# Antibody substitutions against a TusA family sulfurtransferase

The target is a sulfurtransferase TusA family protein from Endobacter medicaginis, possibly a single domain of it.

Target sequence (its residues carry no prefix): MQRMDPLLDLTAERCPMTFVRVRLALDSLPAPATLHVRLRDPQAVGNVTRSATALGCTVSAAAPRDDGDAVLTIRKPISSRQTG

Starting antibody Fv (heavy chain H: and light chain L:, each numbered sequentially): VH: DVQLQESGPSLVKPSQTLSLTCSVTGDSVTRDLWSWIRKFPGNRLEYMGYVNYSGDPLYNPSLKSRISITRDTSKNQYYLDLNSVTTEDTATYYCANLYFEYWGQGTLVTVSA VL: DIVLTQSPATLSVTPGNSVSLSCRASQSVHTFLHWYQQKSHESPRLLIKYASTRVSGIPSRFSGSGSGTDFTLSINSVETEDFGMYFCQQIFKSPYTFGGGTKLEIK

Predicted complex (target, then binder):
Amino acid sequence: MQRMDPLLDLTAERCPMTFVRVRLALDSLPAPATLHVRLRDPQAVGNVTRSATALGCTVSAAAPRDDGDAVLTIRKPISSRQTG
Amino acid sequence: DVQLQESGPSLVKPSQTLSLTCSVTGDSVTRDLWSWIRKFPGNRLEYMGYVNYSGDPLYNPSLKSRISITRDTSKNQYYLDLNSVTTEDTATYYCANLYFEYWGQGTLVTVSA
Amino acid sequence: DIVLTQSPATLSVTPGNSVSLSCRASQSVHTFLHWYQQKSHESPRLLIKYASTRVSGIPSRFSGSGSGTDFTLSINSVETEDFGMYFCQQIFKSPYTFGGGTKLEIK
Repeated sequence: MQRMDPLLDLTAERCPMTFVRVRLALDSLPAPATLHVRLRDPQAVGNVTRSATALGCTVSAAAPRDDGDAVLTIRKPISSRQTG
Repeated sequence: DVQLQESGPSLVKPSQTLSLTCSVTGDSVTRDLWSWIRKFPGNRLEYMGYVNYSGDPLYNPSLKSRISITRDTSKNQYYLDLNSVTTEDTATYYCANLYFEYWGQGTLVTVSA
Repeated sequence: DIVLTQSPATLSVTPGNSVSLSCRASQSVHTFLHWYQQKSHESPRLLIKYASTRVSGIPSRFSGSGSGTDFTLSINSVETEDFGMYFCQQIFKSPYTFGGGTKLEIK
């Protein structure tokens, strides 16, 4: 089974648009899926992490570079139940 | 400035393991995800896989269990091992980061008896 | 795997003329598509990211368009340094596959 895992670059975005773009991407992906996101805004790293976790995803992060960029890996889990 | 450089043998015999090193300068291997890509004779490019900041890989299924991508954070390097090579594995091998912004110069590996 | 089909395989052009290179995906990749130039003995050079965003330092004669399955790289007024190979790549679903390439050569 092939899994969607797009590479999303949001380094030109700031909060709250970073969260909006991540949420739209996650909603468009099937479950399970992986979304890689690159962020520059330090506030966005925290906000995206909290928001994705609240949606039931797991988030892993690489350490940021000196210029503040971060790469987040967001995993949308296998859905065990669907609401109708 | 991030720079990547591939190193390893230029000639490997069939059935052996092809082993390459990517040396990263200007960034830590723990700060990004790191890929291997190869270009066959005839200009076909193939994405081989990556290793993430925790050392976990993702591989192209076409390479099945033949491929291993690993890293050594103390040397700031990551590696490609490709087992049981044949002449069809002759290619120029590139290292690159996950978002394909930084590429090594490439190293030609010939698989020949 | 998502297959990217580039056409034509070879494109002969006189410098100063404009060209368009095609990339067609076997399924929608939305705008998750990159374009590269590769000259002999060099690594690929990223030209256009996300279908239409020119990378900093790339000349304005390069532009990209398209979404979904059909994508175009345009080069207005081709210059002699533009000859070489051009590849598209999808970054929507791993493995992040490449097209077969278009060779741009002098007519």

Every structure and outcome here is a computed prediction, and none comes from a laboratory measurement.

## Candidate 1: H:Leu33Arg

Problem: Is H:Leu33Arg predicted to favour binding or disfavour it?

Solution: It strongly disfavours it in the prediction. H:Leu33, in CDR-H1, rests against Val71 on a target strand. With arginine, no reliable bound arrangement emerges. A long, charged side chain probably suits this partly nonpolar spot poorly. The starting design remains the running best.

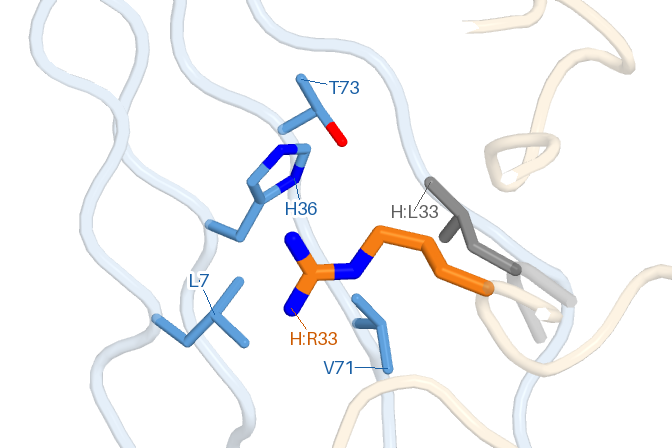
H:Leu33Arg is overlaid on the earlier pose near Leu7, His36, Val71 and Thr73, with the old side chain gray, the new one orange and the target's residues blue. In every panel, a dashed line is a polar contact in that particular model; the text follows the consensus of the predictions, so the two can differ.

## Candidate 2: L:Ile91Val and L:Lys93Arg

Problem: Following L:Ile91Val and L:Lys93Arg, how does predicted binding compare with the running best?

Solution: The candidate is predicted to bind better. In CDR-L3, L:Val91 keeps the isoleucine's packing and backbone hydrogen bond with Leu7. L:Arg93 lies along Arg3 and Met4, as the lysine does, but gives up the hydrogen bond and packing with Gln2. These contacts do not explain the gain, and neither substitution can be credited alone. Both are carried forward.

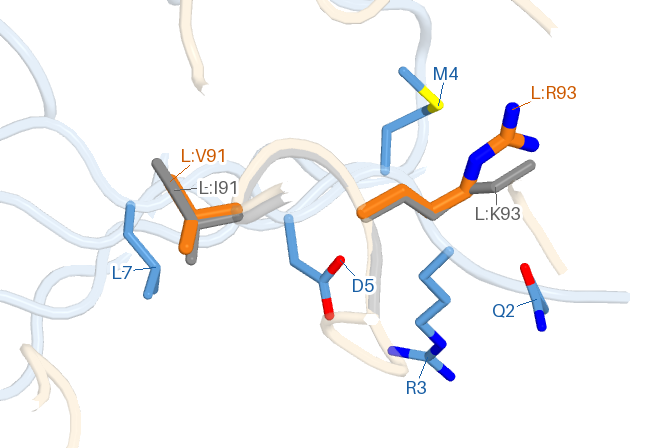
L:Ile91Val and L:Lys93Arg are shown with Gln2, Arg3, Met4, Asp5 and Leu7.

## Candidate 3: H:Tyr99Asp and L:Arg93Asn

Problem: In brief, what is the expected effect of H:Tyr99Asp and L:Arg93Asn on binding?

Solution: They are expected to diminish it greatly. H:Tyr99, in CDR-H3, fits among Leu7, Leu8, Asp9, His36 and Arg38 and hydrogen-bonds to the target backbone, while L:Arg93 covers Arg3 and Met4. The candidate has no dependable placement on the target. Trading a ring for a negative charge near Asp9 is a plausible cause, though the asparagine may contribute. Neither is kept.

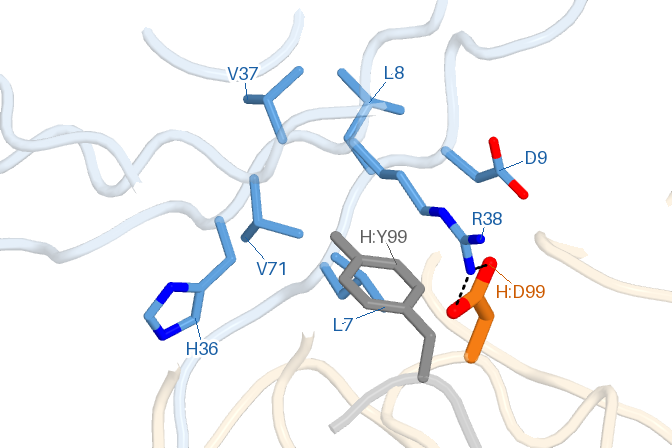
H:Tyr99Asp is shown with Leu7, Leu8, Asp9, His36, Val37 and Arg38.

## Candidate 4: H:Leu33Gln and H:Glu101His

Problem: Does predicted binding survive H:Leu33Gln and H:Glu101His intact?

Solution: No, it weakens sharply in the model. In the running best, H:Leu33 only grazes His36, Val71 and Thr73, and H:Glu101 of CDR-H3 forms a salt bridge with Arg38. The candidate yields no trustworthy complex. Histidine cannot supply that negative charge, and glutamine makes a nonpolar position polar, so either could be responsible. Both are dropped.

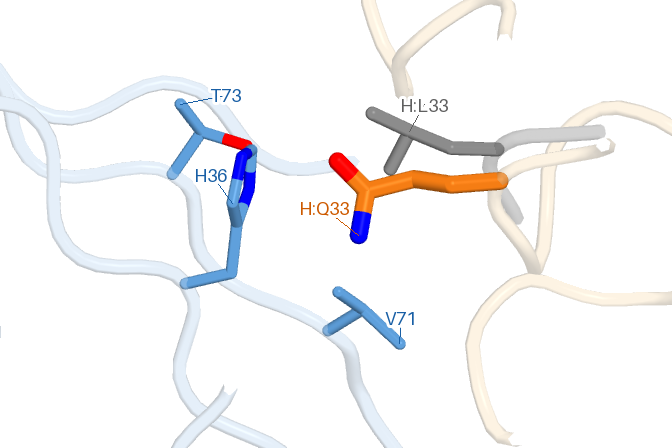
H:Leu33Gln is overlaid on the earlier pose beside His36, Val71 and Thr73.

## Candidate 5: L:Ser94Gly

Problem: Does the model suggest that L:Ser94Gly favours binding or disfavours it?

Solution: It is predicted to disfavour it. L:Ser94, in CDR-L3, hydrogen-bonds to Asp5 through its side chain and backbone. Glycine makes a backbone hydrogen bond with Met4 instead, and L:Phe92 loses contact with Pro6. Serine's small hydroxyl side chain probably helps hold this loop against the target, and it stays.

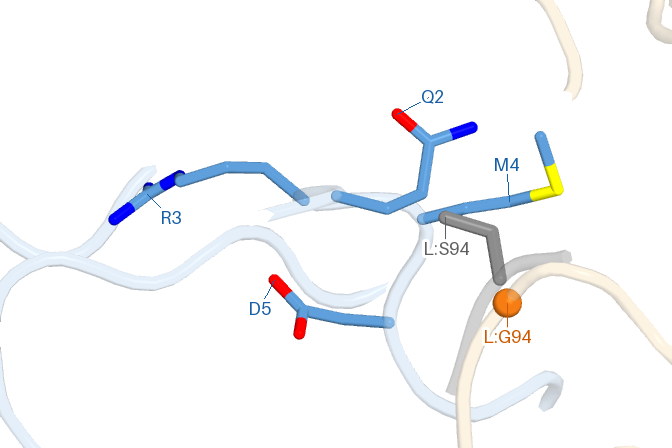
L:Ser94Gly is shown with Gln2, Arg3, Met4 and Asp5.

## Candidate 6: H:Leu98Ile

Problem: With H:Leu98Ile, how is the binder expected to compare with the running best?

Solution: It is expected to bind far worse. H:Leu98, in CDR-H3, touches Leu7 and His36, whereas isoleucine reaches only Leu7. Elsewhere, L:Lys49 comes close to the like-charged Arg38. Isoleucine is equally nonpolar but branches nearer the backbone, so the large penalty suggests that shape matters here. Leucine is retained.

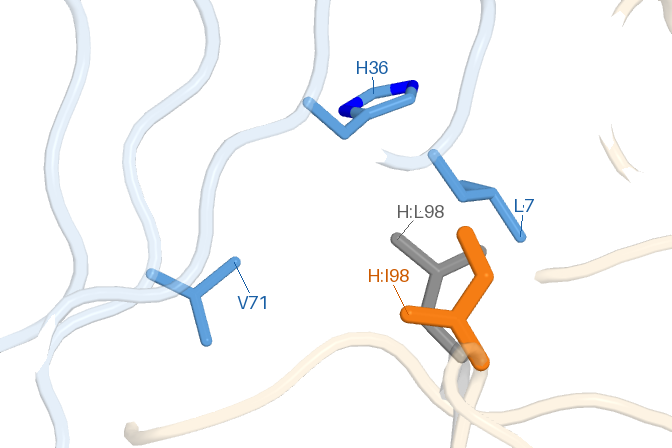
H:Leu98Ile is shown with Leu7, His36 and Val71.

## Candidate 7: H:Asp27Met and L:Phe32Val

Problem: What should H:Asp27Met and L:Phe32Val do to predicted binding?

Solution: They are expected to diminish it. In CDR-H1, the salt bridge from H:Asp27 to Arg65 gives way to simple packing by methionine, although H:Glu101 now pairs with Arg65. In CDR-L1, L:Phe32 covers Pro6, Leu7 and Leu8, while the smaller valine just brushes Leu7. Either loss could matter, and the pair is set aside.

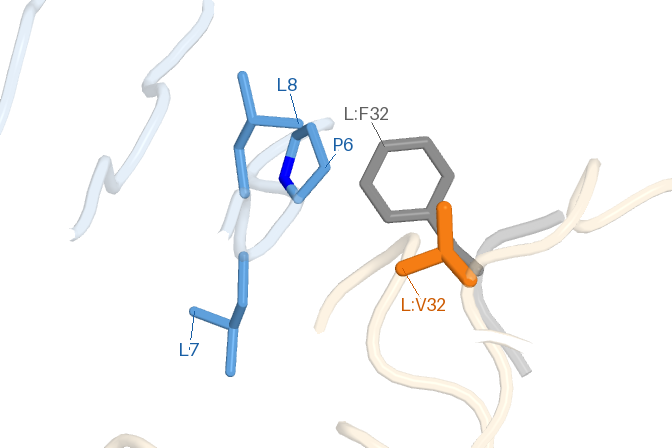
L:Phe32Val is shown with Pro6, Leu7 and Leu8.

## Candidate 8: H:Tyr99His

Problem: Does binding, as modelled, come through H:Tyr99His intact?

Solution: No, it is predicted to weaken. Histidine sits against Leu7, Leu8, Val37 and Arg38, but lacks the tyrosine's packing with Asp9 and His36 and its hydrogen bonds to the target backbone. A smaller, more polar ring seems to fill this site less well. The running best is unchanged.

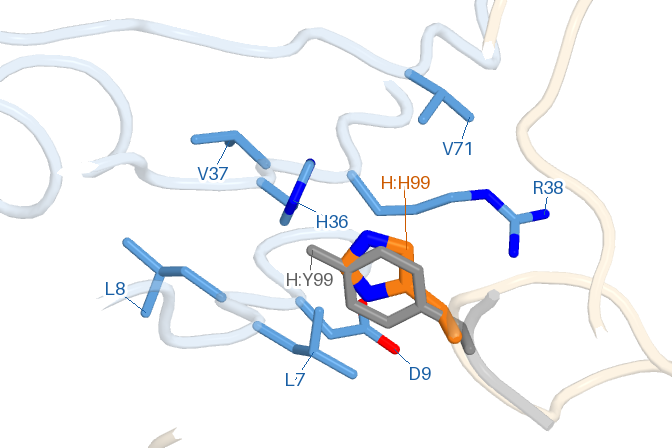
H:Tyr99His is shown with Leu7, Leu8, Asp9, His36, Val37 and Arg38.

## Candidate 9: H:Asn52Phe and L:Tyr96His

Problem: Are H:Asn52Phe and L:Tyr96His predicted to favour binding or disfavour it?

Solution: Together they disfavour it in the prediction. H:Asn52, in CDR-H2, has no consistent partner, while phenylalanine reaches His36, Thr73 and Arg75. In CDR-L3, L:His96 preserves the tyrosine's contact with Leu7 and hydrogen bond to the Asp5 backbone. However, L:Ser94 stops hydrogen-bonding to Asp5, which may outweigh the added packing. The substitutions' effects cannot be separated, and neither is kept.

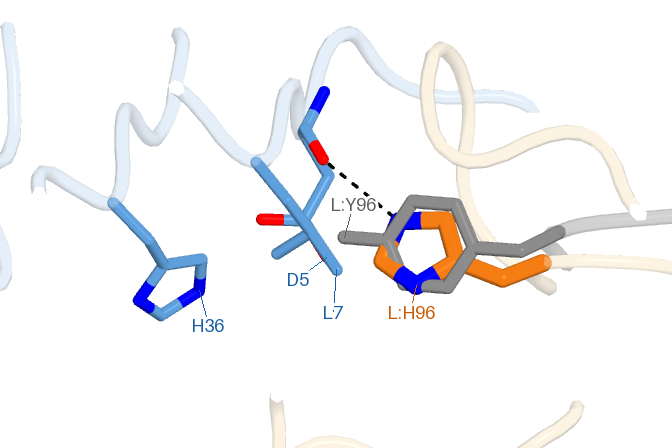
L:Tyr96His is shown with Asp5, Leu7 and His36.

## Candidate 10: H:Tyr99Phe

Problem: Following H:Tyr99Phe, how does modelled binding compare with the running best?

Solution: The candidate is predicted to bind better. Phenylalanine gives up the tyrosine's hydrogen bonds to the backbone of Leu8, His36, Val37 and Arg38. It keeps the ring's packing and extends it to Val37, while H:Phe100 gains contact with Leu7 and H:Arg31 with Ala62. The site apparently values a large nonpolar ring above a hydroxyl. This candidate becomes the running best.

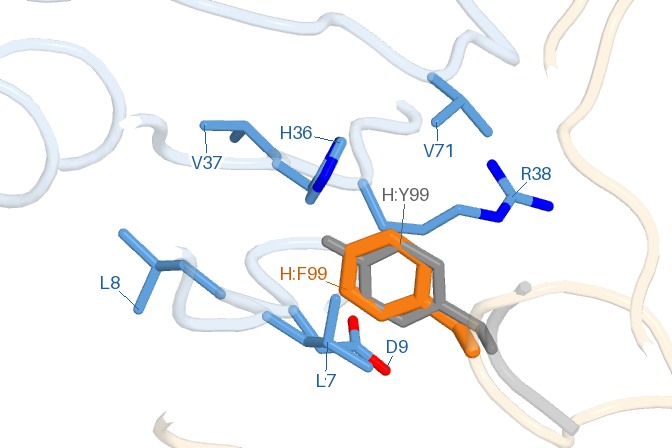
H:Tyr99Phe is shown with Leu7, Leu8, Asp9, His36, Val37 and Arg38.

## Candidate 11: H:Phe99Gly and L:Arg93Lys

Problem: Briefly, what effect on binding is expected from H:Phe99Gly and L:Arg93Lys?

Solution: They are expected to diminish it severely. Glycine removes the ring lodged between the Leu7–Asp9 and His36–Arg38 stretches, and lysine replaces the arginine lying along Gln2, Arg3 and Met4. The model cannot place the candidate with confidence. The starting design accommodates L:Lys93, so the missing ring is the likelier cause, though it is not tested alone. Both are discarded.

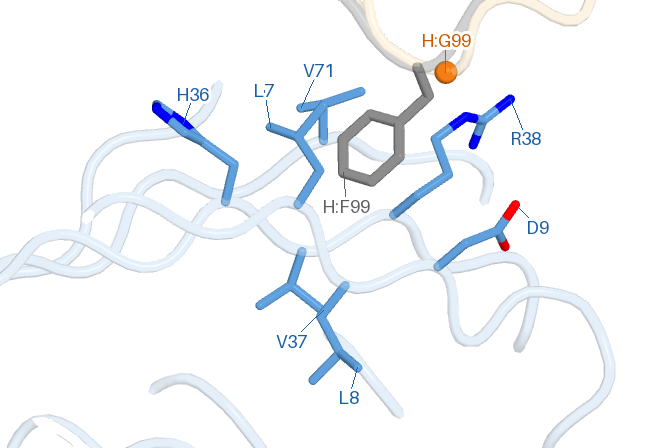
H:Phe99Gly is overlaid on the earlier pose among Leu7, Leu8, Asp9, His36, Val37 and Arg38.

## Candidate 12: H:Phe100Met

Problem: Is binding predicted to survive H:Phe100Met intact?

Solution: Yes, it appears about unchanged in the model. H:Phe100, in CDR-H3, leans on Leu7, which methionine touches only lightly. Several other binder residues surround Leu7, perhaps making this contact less important. With no clear gain, phenylalanine stays.

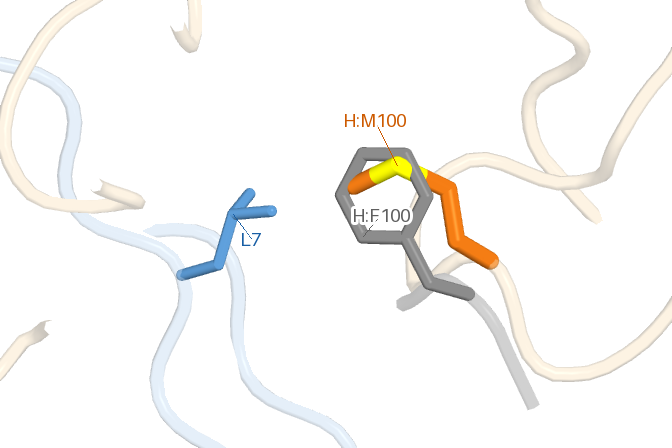
H:Phe100Met is shown beside Leu7.

## Candidate 13: L:Tyr96Gln

Problem: In the prediction, does L:Tyr96Gln favour binding or disfavour it?

Solution: It disfavours predicted binding. Glutamine still touches Leu7 but loses the tyrosine's hydrogen bond to the Asp5 backbone, and the L:Ser94 side chain also lets go of Asp5. As the L:Ser94 bond also disappears in the candidate carrying L:His96, tyrosine may help organize the loop around Asp5. It is retained.

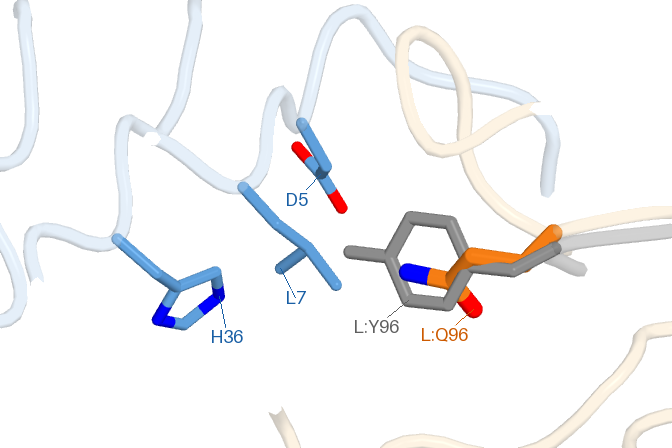
L:Tyr96Gln is shown with Asp5, Leu7 and His36.

## Candidate 14: L:Ser94Arg

Problem: After L:Ser94Arg, how is the binder predicted to compare with the running best?

Solution: It is predicted to bind worse. Arginine lies against Asp5, forms a salt bridge with it and makes a backbone hydrogen bond with Arg3. Yet serine's hydrogen bonds to Asp5 are gone, and L:Arg93 loses Gln2. Together with the glycine result, this suggests that serine's compact fit matters more than an opposite charge. Serine stays.

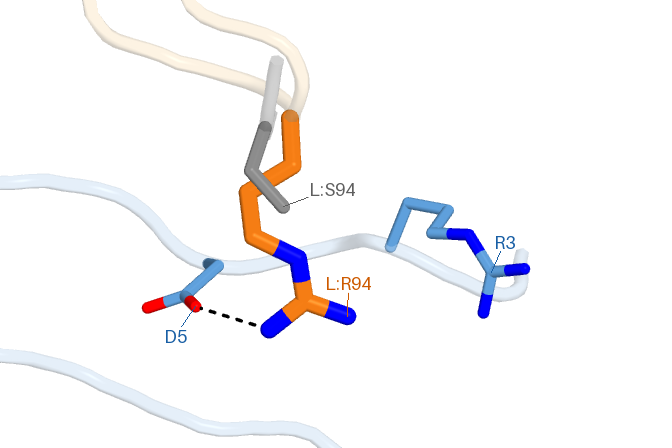
L:Ser94Arg is shown with Arg3 and Asp5.

## Candidate 15: L:Tyr50Asp

Problem: For a short report, what is the expected effect of L:Tyr50Asp on binding?

Solution: It is expected to have little or no effect. L:Tyr50, in CDR-L2, rests on Asp9 and hydrogen-bonds to the backbone of Leu7 and Asp9. Aspartate only skims Leu7, Asp9 and Arg21. The neighbouring L:Lys49 gains packing with Asp9 and a hydrogen bond to Thr11, which may compensate. The substitution is not adopted.

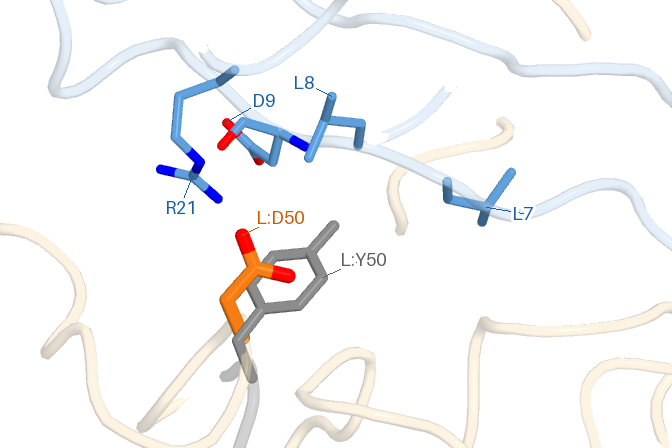
L:Tyr50Asp is shown with Leu7, Leu8, Asp9 and Arg21.

## Candidate 16: H:Phe99Leu

Problem: Does modelled binding survive H:Phe99Leu intact?

Solution: No, it weakens in the prediction. Leucine keeps the contacts with Asp9 and Arg38 but loses Leu7, Leu8, His36 and Val37. A new salt bridge from H:Asp32 to Arg65 does not make up for this. Nonpolar character alone seems insufficient without a broad, flat ring, and phenylalanine remains.

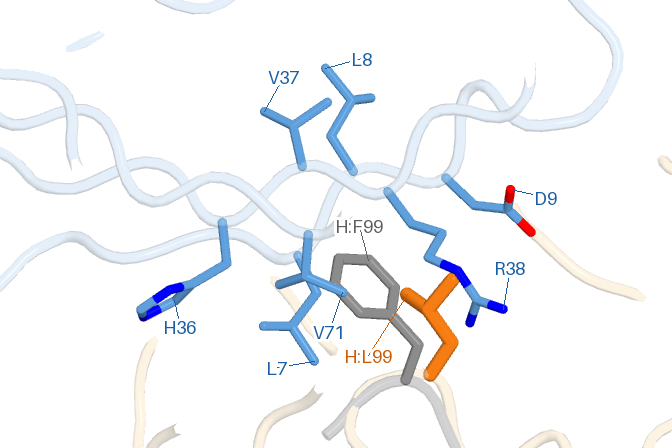
H:Phe99Leu is shown with Leu7, Leu8, Asp9, His36, Val37 and Arg38.

## Candidate 17: H:Leu33Tyr

Problem: Is H:Leu33Tyr expected to favour binding or disfavour it?

Solution: Neither, the prediction suggests. Where leucine makes only glancing contacts, tyrosine settles against His36 and hydrogen-bonds to Thr73, without a clear benefit. Since a bulky ring is tolerated, arginine's earlier penalty probably owes more to charge or shape than to size. Leucine stays.

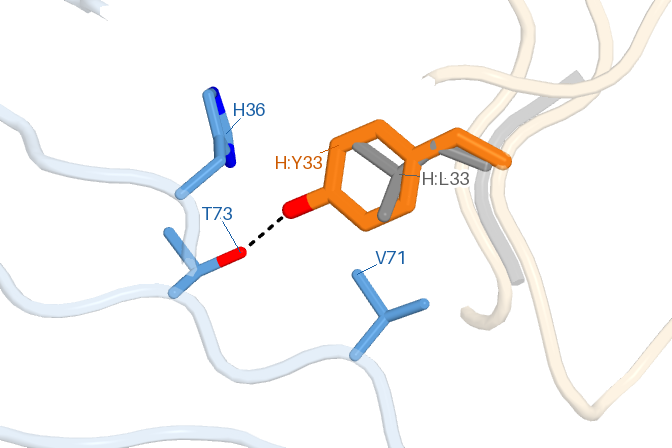
H:Leu33Tyr is shown with His36, Val71 and Thr73.

## Candidate 18: H:Tyr102Leu

Problem: Following H:Tyr102Leu, how does expected binding compare with the running best?

Solution: The candidate is predicted to bind comparably. H:Tyr102, at the end of CDR-H3, scarcely reaches Arg38, and leucine makes no lasting contact with the target. This peripheral position probably contributes little, and the substitution is not carried forward.

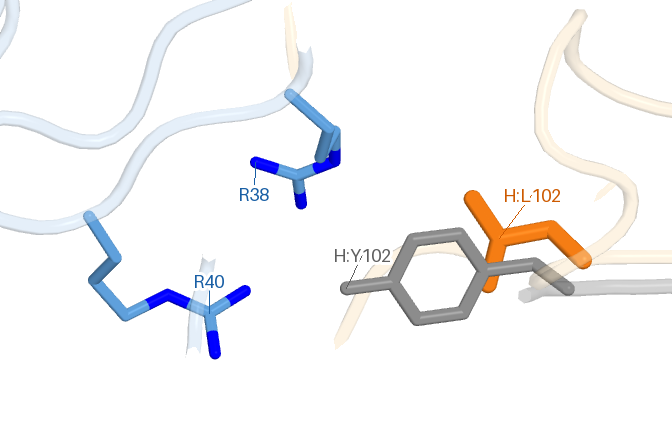
H:Tyr102Leu is shown near Arg38 and Arg40.

## The overall best design

Candidate 10 is the best overall, carrying L:Ile91Val, L:Lys93Arg and H:Tyr99Phe. It is predicted to bind far better than the starting design, and its interface is modelled with confidence.

Final sequence: VH: DVQLQESGPSLVKPSQTLSLTCSVTGDSVTRDLWSWIRKFPGNRLEYMGYVNYSGDPLYNPSLKSRISITRDTSKNQYYLDLNSVTTEDTATYYCANLFFEYWGQGTLVTVSA VL: DIVLTQSPATLSVTPGNSVSLSCRASQSVHTFLHWYQQKSHESPRLLIKYASTRVSGIPSRFSGSGSGTDFTLSINSVETEDFGMYFCQQVFRSPYTFGGGTKLEIK

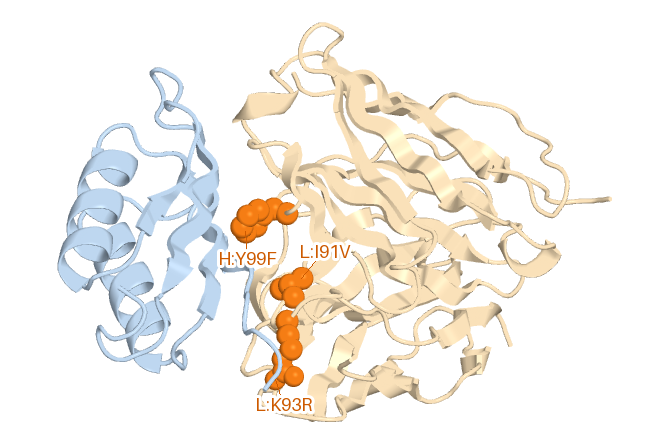
The whole final complex is shown with the target pale blue, the binder pale orange and the side chains that differ from the start as orange spheres.

## What this target wants from a binder

The predictions favour a large nonpolar ring at H:99, spanning Leu7–Asp9 and His36–Arg38. Phenylalanine does best there, ahead of tyrosine, histidine and leucine. Next to it, H:98 prefers leucine, which reaches both Leu7 and His36.

Around Asp5, the predictions favour the hydrogen-bonding side chains of L:Ser94 and L:Tyr96. L:Val91 and L:Arg93 are favoured as a pair. L:Phe32 over Pro6–Leu8 and the salt bridges from H:Asp27 to Arg65 and H:Glu101 to Arg38 look worth preserving, although each is changed only alongside another substitution.

H:33 tolerates tyrosine, H:100 methionine, H:102 leucine and L:50 aspartate, all without predicted gain. The predictions argue against arginine at H:33, isoleucine at H:98, smaller side chains at H:99, and any change that loosens the hydrogen bonds to Asp5, even one that adds a salt bridge.